# Side-chain swaps in a nanobody against Pseudomonas LprI

Target, a Pseudomonas lysozyme inhibitor LprI N-terminal domain-containing protein (possibly just one domain of it): MRQWSGHARYLAEWAVHNNRVDYASVCTNHRRGSIDYRECRKAVKQHFKRICQQSRERYAQSADAEALAREQRYCSAANGFSPMG

Starting nanobody (VHH): QVQLVESGGGSVQAGGSLRLSCAASGTTSGIYAYGWFRQAPGKEREGVAALYTGDGATYYADSVKGRFTVSLDNAKNTVYLQMNSLKPEDTALYYCAAGRLSGSSGGRPRIELYWGQGTQVTVSA

Backbone model:
């Protein structure tokens, strides 16, 4: 489980398998159907977009291997994860 | 194993154009990103451009935006750098780089970084 607390109201969690975000796992630390669950997933989608951008910049600047792994993990999620699902 | 061979370097006058090629061979499946880097004498190596194979996204250093274009020919496993409006400060040894993901069990991927030997670009005033 990965954790993020970038929004003061929401602790967000998600699982990663084979360097891919498990979309169904996102924010399951909150009860499904709650306001916190929906808002957490929306915030996490934006967080994935920011990580994707930052990882691409770092790889392009320095060929950092960790940045490339993060790019694979979070750019796919930034495009594919639907918070409404 | 991935091998990267750059070509297309040379000497041009300021304002000219060159197209660099980087042919990738070997186990090219799993290459996730290509990058172009350059190093001028007495300076640190700097990133120039990158291409991410998943969605084709590109990145450019501010110093080359609008002048350089990176592209990939998947059928030939060859990445290109089209360099237009060249300036003397673009003079450098240009390297191709590739990042490859090899498979793993248990969710810990191995990132392999490969570099070419470089091709010289010289831009005279």
């Amino acid at each position: 489980m990965r954790q993020w607390s970038g929004h003061a109201r929401y602790l967000a969690e998600w699982a990663v398998h084979n360097n891919r975000v498990d979309y169904a796992s996102v924010c399951t630390n909150h009860r499904r159907g709650s306001i916190d669950y929906r808002e957490c997933r929306k915030a996490v989608k934006q967080h994935f977009k920011r990580i994707c951008q930052q990882s691409r910049e770092r790889y392009a600047q320095s060929a950092d291997a960790e940045a490339l792994a993060r790019e694979q993990r979070y750019c796919s999620a930034a495009n594919g994860f639907s918070p409404m699902g | 194993q991935v091998q990267l061979v750059e070509s297309g370097g040379g000497s041009v006058q300021a304002g000219g154009s060159l197209r660099l090629s980087c042919a990738a061979s070997g186990t090219t499946s799993g290459i996730y990103a290509y990058g172009w880097f350059r190093q001028a004498p007495g300076k640190e190596r700097e990133g120039v451009a990158a291409l991410y194979t998943g969605d084709g996204a590109t990145y450019y250093a501010d110093s080359v935006k609008g002048r350089f274009t990176v592209s990939l020919d998947n059928a030939k496993n060859t990445v290109y750098l089209q360099m237009n409006s060249l300036k003397p400060e673009d003079t450098a040894l240009y390297y191709c780089a590739a990042g490859r993901l090899s498979g793993s069990s248990g969710g810990r991927p191995r990132i392999e970084l490969y570099w070419g030997q470089g091709t010289q670009v010289t831009v005279s005033a």

The site was mostly helical, running from target Arg56 to Asn79, with Asn19 and Ala63 in loops. It mixed small alanines and the nonpolar Tyr59 and Leu68 with polar residues such as Arg56, Glu71 and Gln72. The nanobody met it with all three CDR loops and with framework residues Phe37 and Trp115. Numbering is sequential along each chain and follows no antibody scheme.

All structures and effects on binding here were computed, not measured. Each variant was compared with the parent, the best design up to that point.

## 1. Y52F

Binder Tyr52, in CDR2, lay against target Arg56, Tyr59 and Glu71 and hydrogen-bonded to the Arg56 backbone. Against the parent, Y52F was predicted to bind more strongly, and it was carried forward.

Phenylalanine kept the same neighbours without the hydrogen bond, while binder Pro109 lost touch with target Asn19. The ring apparently mattered more than the hydroxyl, though the contacts did not explain the gain.

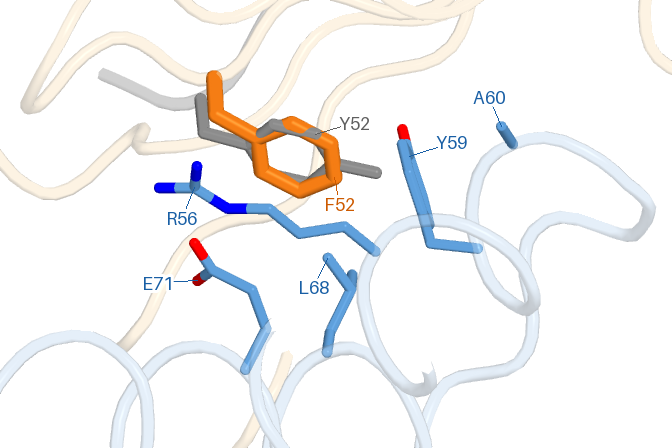
Y52F, with the old side chain in gray, the new one in orange, and target Arg56, Tyr59, Ala60, Leu68 and Glu71 in blue. Each close-up shows one of several predicted models, with close polar atoms joined by dashes; some don't hold up in repeat predictions, and the text doesn't count them.

## 2. G99R

Binder Gly99, in CDR3, only grazed target Tyr59 and Leu68. When G99R was introduced, predicted binding declined sharply, and the parent was kept.

The variant could not be placed reliably on the target, so its contacts were unknown. A long, charged side chain probably had no room beside this nonpolar patch.

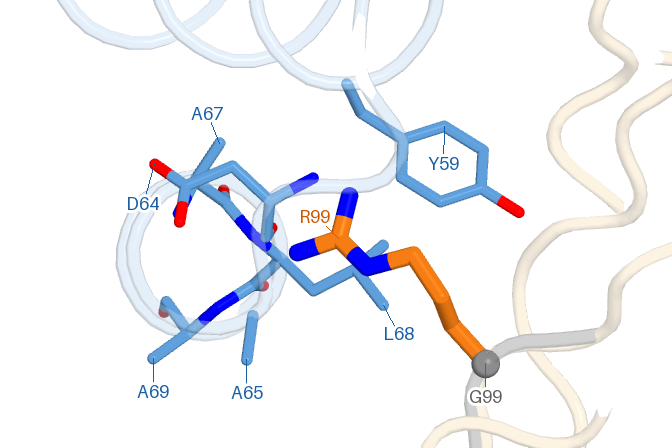
G99R laid onto the parent's pose, near target Tyr59, Asp64, Ala65, Ala67, Leu68 and Ala69.

## 3. Y59W

The binder's own Tyr59, in CDR2, rested on target Arg56, Glu57 and Ala60. In the prediction, Y59W seemed to help binding, and this variant became the parent.

Tryptophan kept Glu57 and Ala60 and traded Arg56 for Gln61. Binder Leu101 also reached target Leu68 and Ala69, and Pro109 regained Asn19. The broader ring may have covered the helix better around the small Ala60.

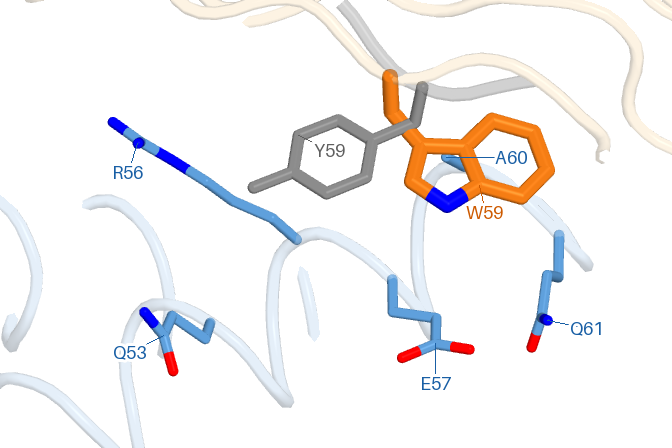
Y59W beside target Gln53, Arg56, Glu57, Ala60 and Gln61.

## 4. Y32L

Binder Tyr32, in CDR1, leaned on target Gln72 and hydrogen-bonded to it. After Y32L, the binder showed a large gain in predicted affinity, and the swap was carried forward.

Leucine gave up the hydrogen bond but touched both Gln72 and Leu68. Binder Ala33 and Phe52 also closed onto Leu68, while Leu101 left Leu68 and Ala69. A smaller aliphatic side chain likely let a snug hydrophobic cluster form around target Leu68.

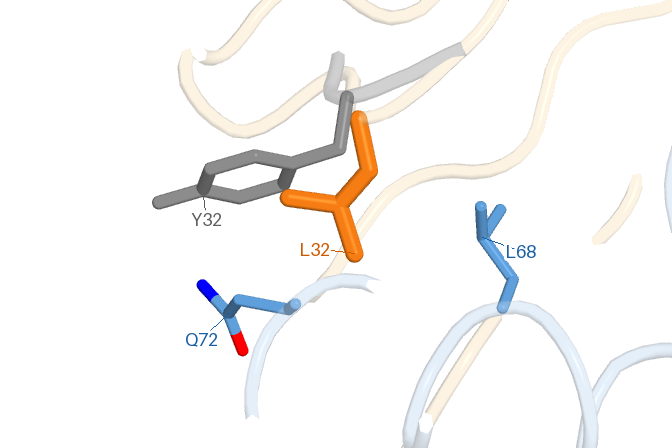
Y32L beside target Leu68 and Gln72.

## 5. D55E

Binder Asp55, in CDR2, formed a salt bridge with target Arg56 and a hydrogen bond with Asn79. D55E and the parent were equivalent in predicted binding, so the parent stayed.

Glutamate kept the salt bridge and lay against Cys75 and Asn79, and binder Ala57 met Arg56. However, it lost the hydrogen bond and approached the like-charged target Glu71. These effects may have cancelled.

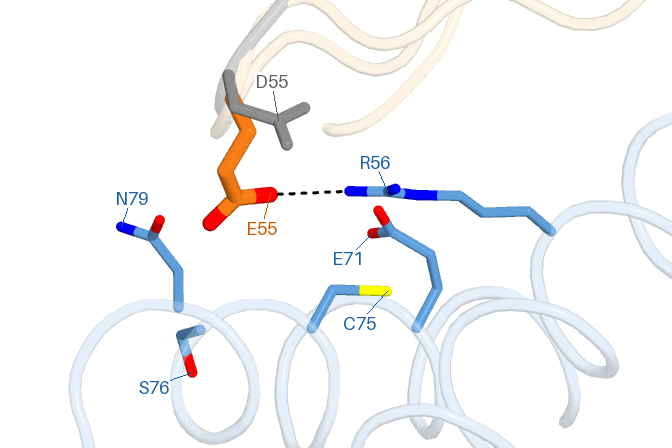
D55E among target Arg56, Glu71, Cys75, Ser76 and Asn79.

## 6. F52Y

Binder Phe52 now touched target Arg56, Tyr59, Leu68 and Glu71. When F52Y restored the hydroxyl, predicted binding held steady, and phenylalanine was retained.

Tyrosine kept those contacts and added hydrogen bonds to the backbone of Arg56 and Ala60. These may only have repaid the cost of stripping water from the hydroxyl. Phenylalanine's earlier advantage did not recur, so it may have depended on the surrounding residues.

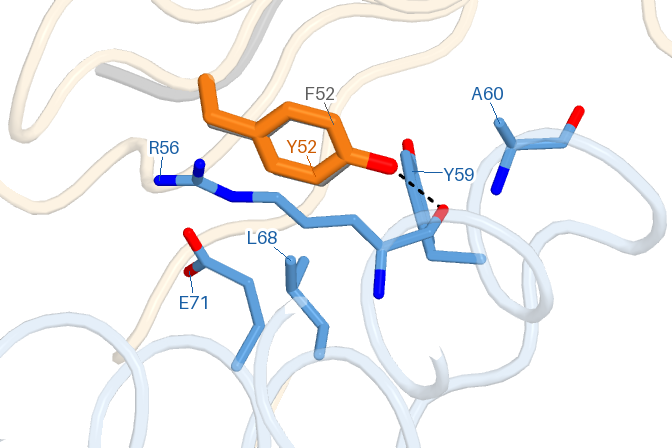
F52Y beside target Arg56, Tyr59, Ala60, Leu68 and Glu71.

## 7. L32F

Binder Leu32 sat against target Leu68 and Gln72. L32F seemed to hurt predicted binding and was dropped.

Phenylalanine touched the same residues, and binder Leu101 and Ile111 gained Gln72 and Leu68, respectively. But Ala33 and Phe52 came away from Leu68, and Asp55 lost its bond to Asn79. Like tyrosine, this ring was probably too bulky for the cluster to close.

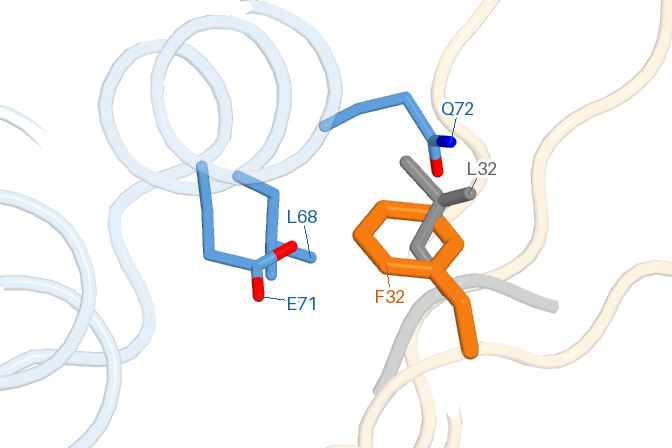
L32F beside target Leu68, Glu71 and Gln72.

## 8. A57V

Binder Ala57, in CDR2, just brushed target Arg56. After A57V, predicted affinity was on a par with the parent, which was kept.

Valine made fuller contact with Arg56, but a little more packing on a flexible, charged side chain apparently added little.

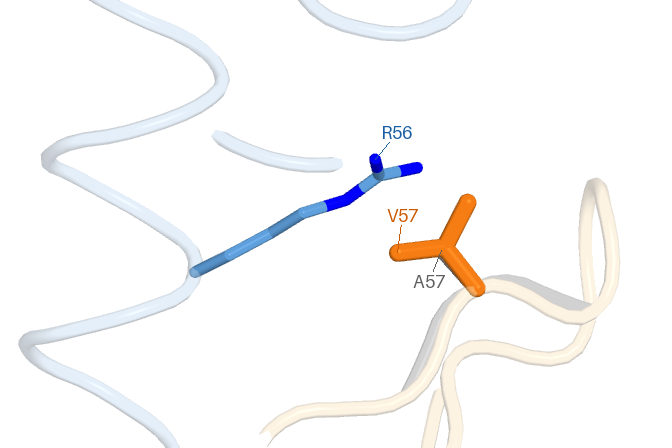
A57V beside target Arg56.

## 9. G99T

Binder Gly99 made only glancing contact with target Tyr59 and Leu68. Against the parent, G99T was predicted to be much weaker, and it was discarded.

Threonine pressed on both residues and hydrogen-bonded to Tyr59. Elsewhere, binder Leu113 shifted from target Ala65 to Ala63, Pro109 lost Asn19, and Asp55 lost its bond to Asn79. The branched side chain may have acted as a wedge, making local contacts at the expense of the wider fit.

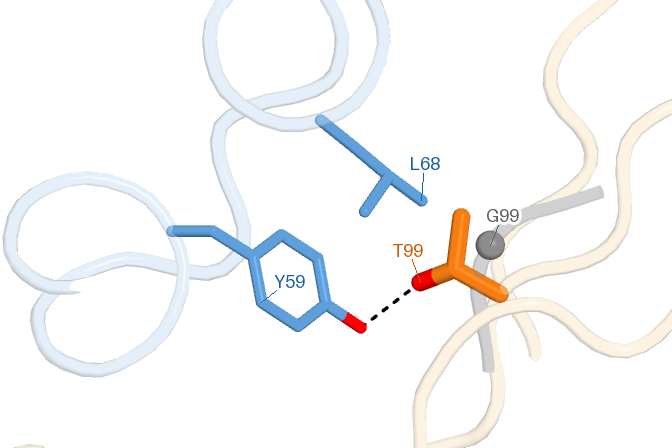
G99T beside target Tyr59 and Leu68.

## 10. L101S

Binder Leu101, in CDR3, scarcely reached target Gln72. With L101S, predicted binding was about unchanged, and the parent stayed.

Serine was just as marginal, while binder Ile111 picked up target Leu68. Position 101 seemed to contribute little in this parent.

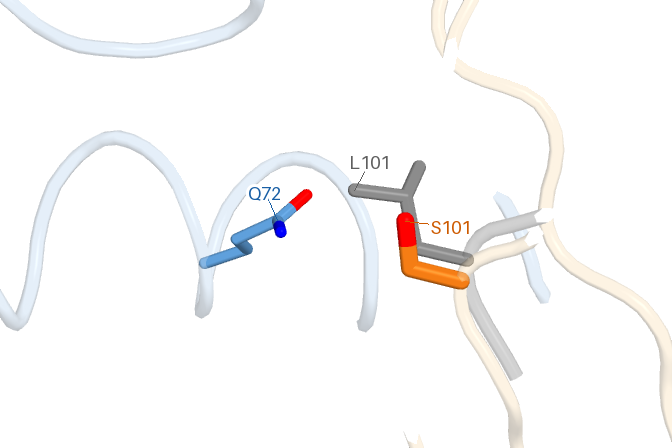
L101S near target Gln72.

## 11. D55Y

Binder Asp55 paired with target Arg56 and hydrogen-bonded to Asn79. D55Y seemed neutral for predicted binding and was not adopted.

Tyrosine lost both polar links and lay against Ser76 and Asn79, while binder Ala57 met Arg56. Either the new packing compensated or the salt bridge was worth little, as is common for ion pairs exposed to water.

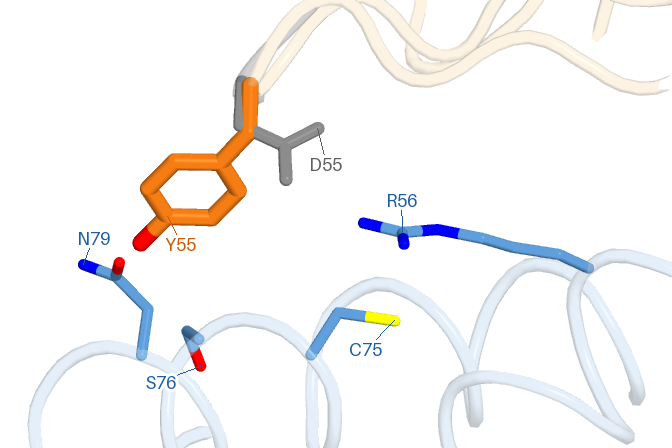
D55Y among target Arg56, Cys75, Ser76 and Asn79.

## 12. F52M

The ring of binder Phe52 spanned target Arg56, Tyr59, Leu68 and Glu71. After F52M, the binder showed a loss in predicted affinity, so phenylalanine stayed.

Methionine kept Arg56 and Glu71 but missed Tyr59 and Leu68, and binder Asp55 lost its bond to Asn79. A thin, flexible chain probably could not fill the space of a flat ring.

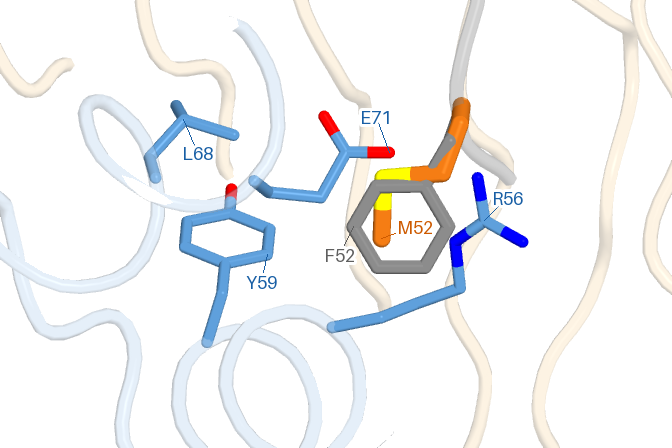
F52M beside target Arg56, Tyr59, Leu68 and Glu71.

## 13. F52L

Binder Phe52 linked target Arg56 and Glu71 with the Tyr59 and Leu68 patch. Compared with the parent, F52L was far weaker in the prediction and was set aside.

Leucine reached only Glu71, and the bond from binder Asp55 to Asn79 was again lost. Hydrophobicity alone seemed insufficient, since the outcomes at position 52 followed how much of this surface each side chain covered.

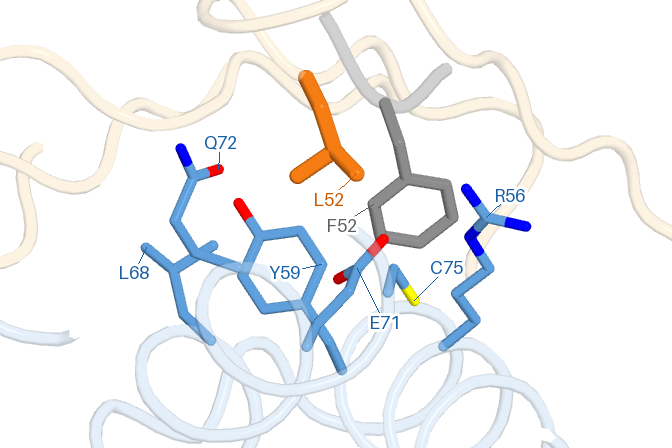
F52L among target Arg56, Tyr59, Leu68, Glu71, Gln72 and Cys75.

## 14. I111W

Binder Ile111, in CDR3, rested on target Ala65 and Ala69. When I111W was introduced, predicted binding declined, and the parent was kept.

Tryptophan left Ala65, touched Asn19, Leu68 and Ala69, and hydrogen-bonded to Gln72. Meanwhile binder Ala33 and Phe52 lost Leu68, and Asp55 lost its bond to Asn79. As with L32F, extra bulk seemed to pry open the cluster around Leu68.

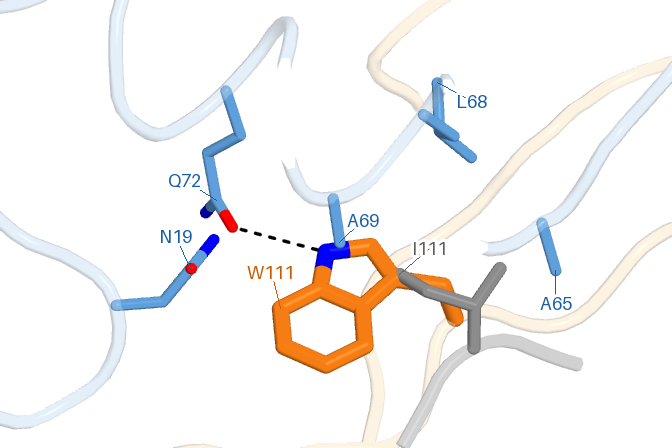
I111W among target Asn19, Ala65, Leu68, Ala69 and Gln72.

## 15. I111V

Binder Ile111 covered the small side chains of target Ala65 and Ala69. I111V seemed to leave predicted binding about the same, so isoleucine stayed.

Valine held both alanines and also touched Leu68. A compact, branched side chain appeared to be enough for this surface.

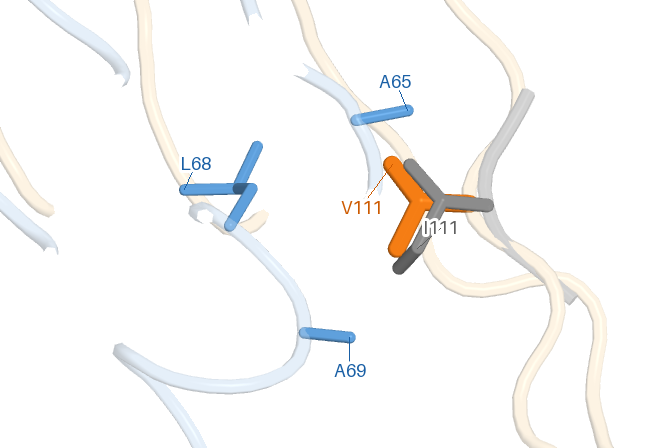
I111V beside target Ala65, Leu68 and Ala69.

## 16. Y34G

Binder Tyr34, in CDR1, hardly touched target Tyr59. After Y34G, predicted affinity roughly matched that of the parent, which was retained.

Glycine made no consistent contact with the target. The ring apparently did little at the interface, although this says nothing about its role in the nanobody's stability.

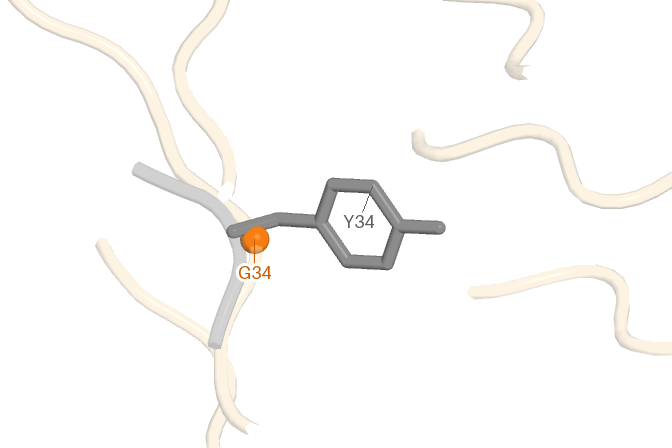
Y34G, with no target residue close enough to be drawn.

## 17. G99A

Binder Gly99 lay just within reach of target Tyr59 and Leu68. Against the parent, G99A was predicted to be weaker, and glycine stayed.

Alanine contacted Tyr59 and binder Ile111 gained Leu68, but Asp55 lost its bond to Asn79. Even a methyl group carried a cost, though less than threonine or arginine did. Space was probably tight, or the loop needed a backbone shape that favors glycine.

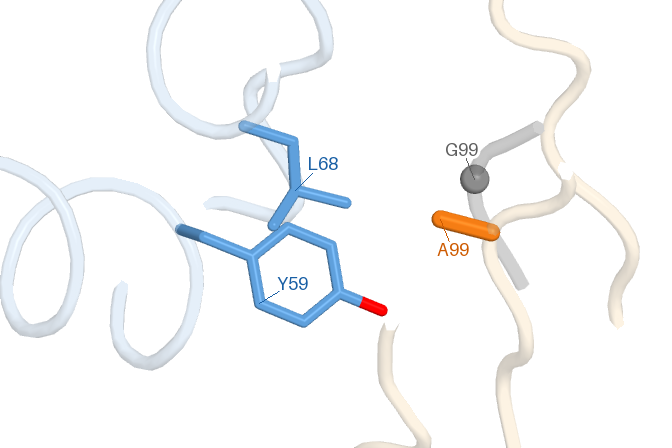
G99A beside target Tyr59 and Leu68.

## The final design

The best design carried Y32L+Y52F+Y59W. Its interface was modelled with confidence, and it was predicted to bind far better than the starting nanobody.

Final sequence: QVQLVESGGGSVQAGGSLRLSCAASGTTSGILAYGWFRQAPGKEREGVAALFTGDGATWYADSVKGRFTVSLDNAKNTVYLQMNSLKPEDTALYYCAAGRLSGSSGGRPRIELYWGQGTQVTVSA

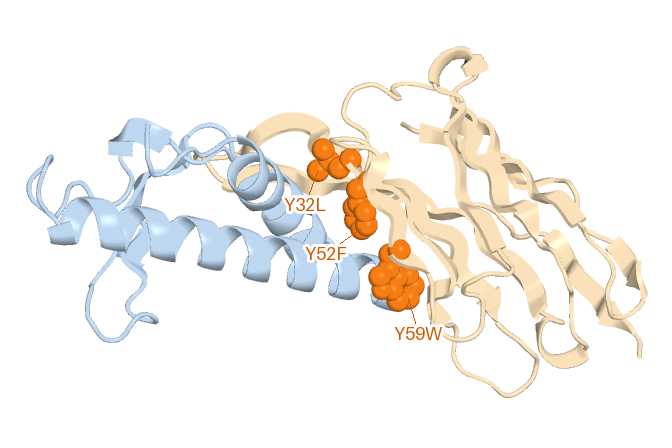
The whole final complex, with the target in pale blue, the binder in pale orange and the side chains that differ from the start as orange spheres.

## What this target wants from a binder

The predictions favored a close fit around target Tyr59 and Leu68. That meant leucine at binder position 32, an aromatic ring at 52 (phenylalanine or tyrosine) and glycine at 99. On either side, they favored tryptophan at binder 59, over target Ala60 and Gln61, and isoleucine or valine at binder 111, over target Ala65 and Ala69. Binder Ala33, Phe37, Ala50, Pro109, Leu113 and Trp115 completed the interface but were never varied.

Binder positions 34, 55, 57 and 101 tolerated the swaps tried, even the loss of the salt bridge to target Arg56, and new hydrogen bonds brought no predicted gain. The changes to avoid were rings at 32, tryptophan at 111, methionine or leucine at 52, and every side chain tried at 99.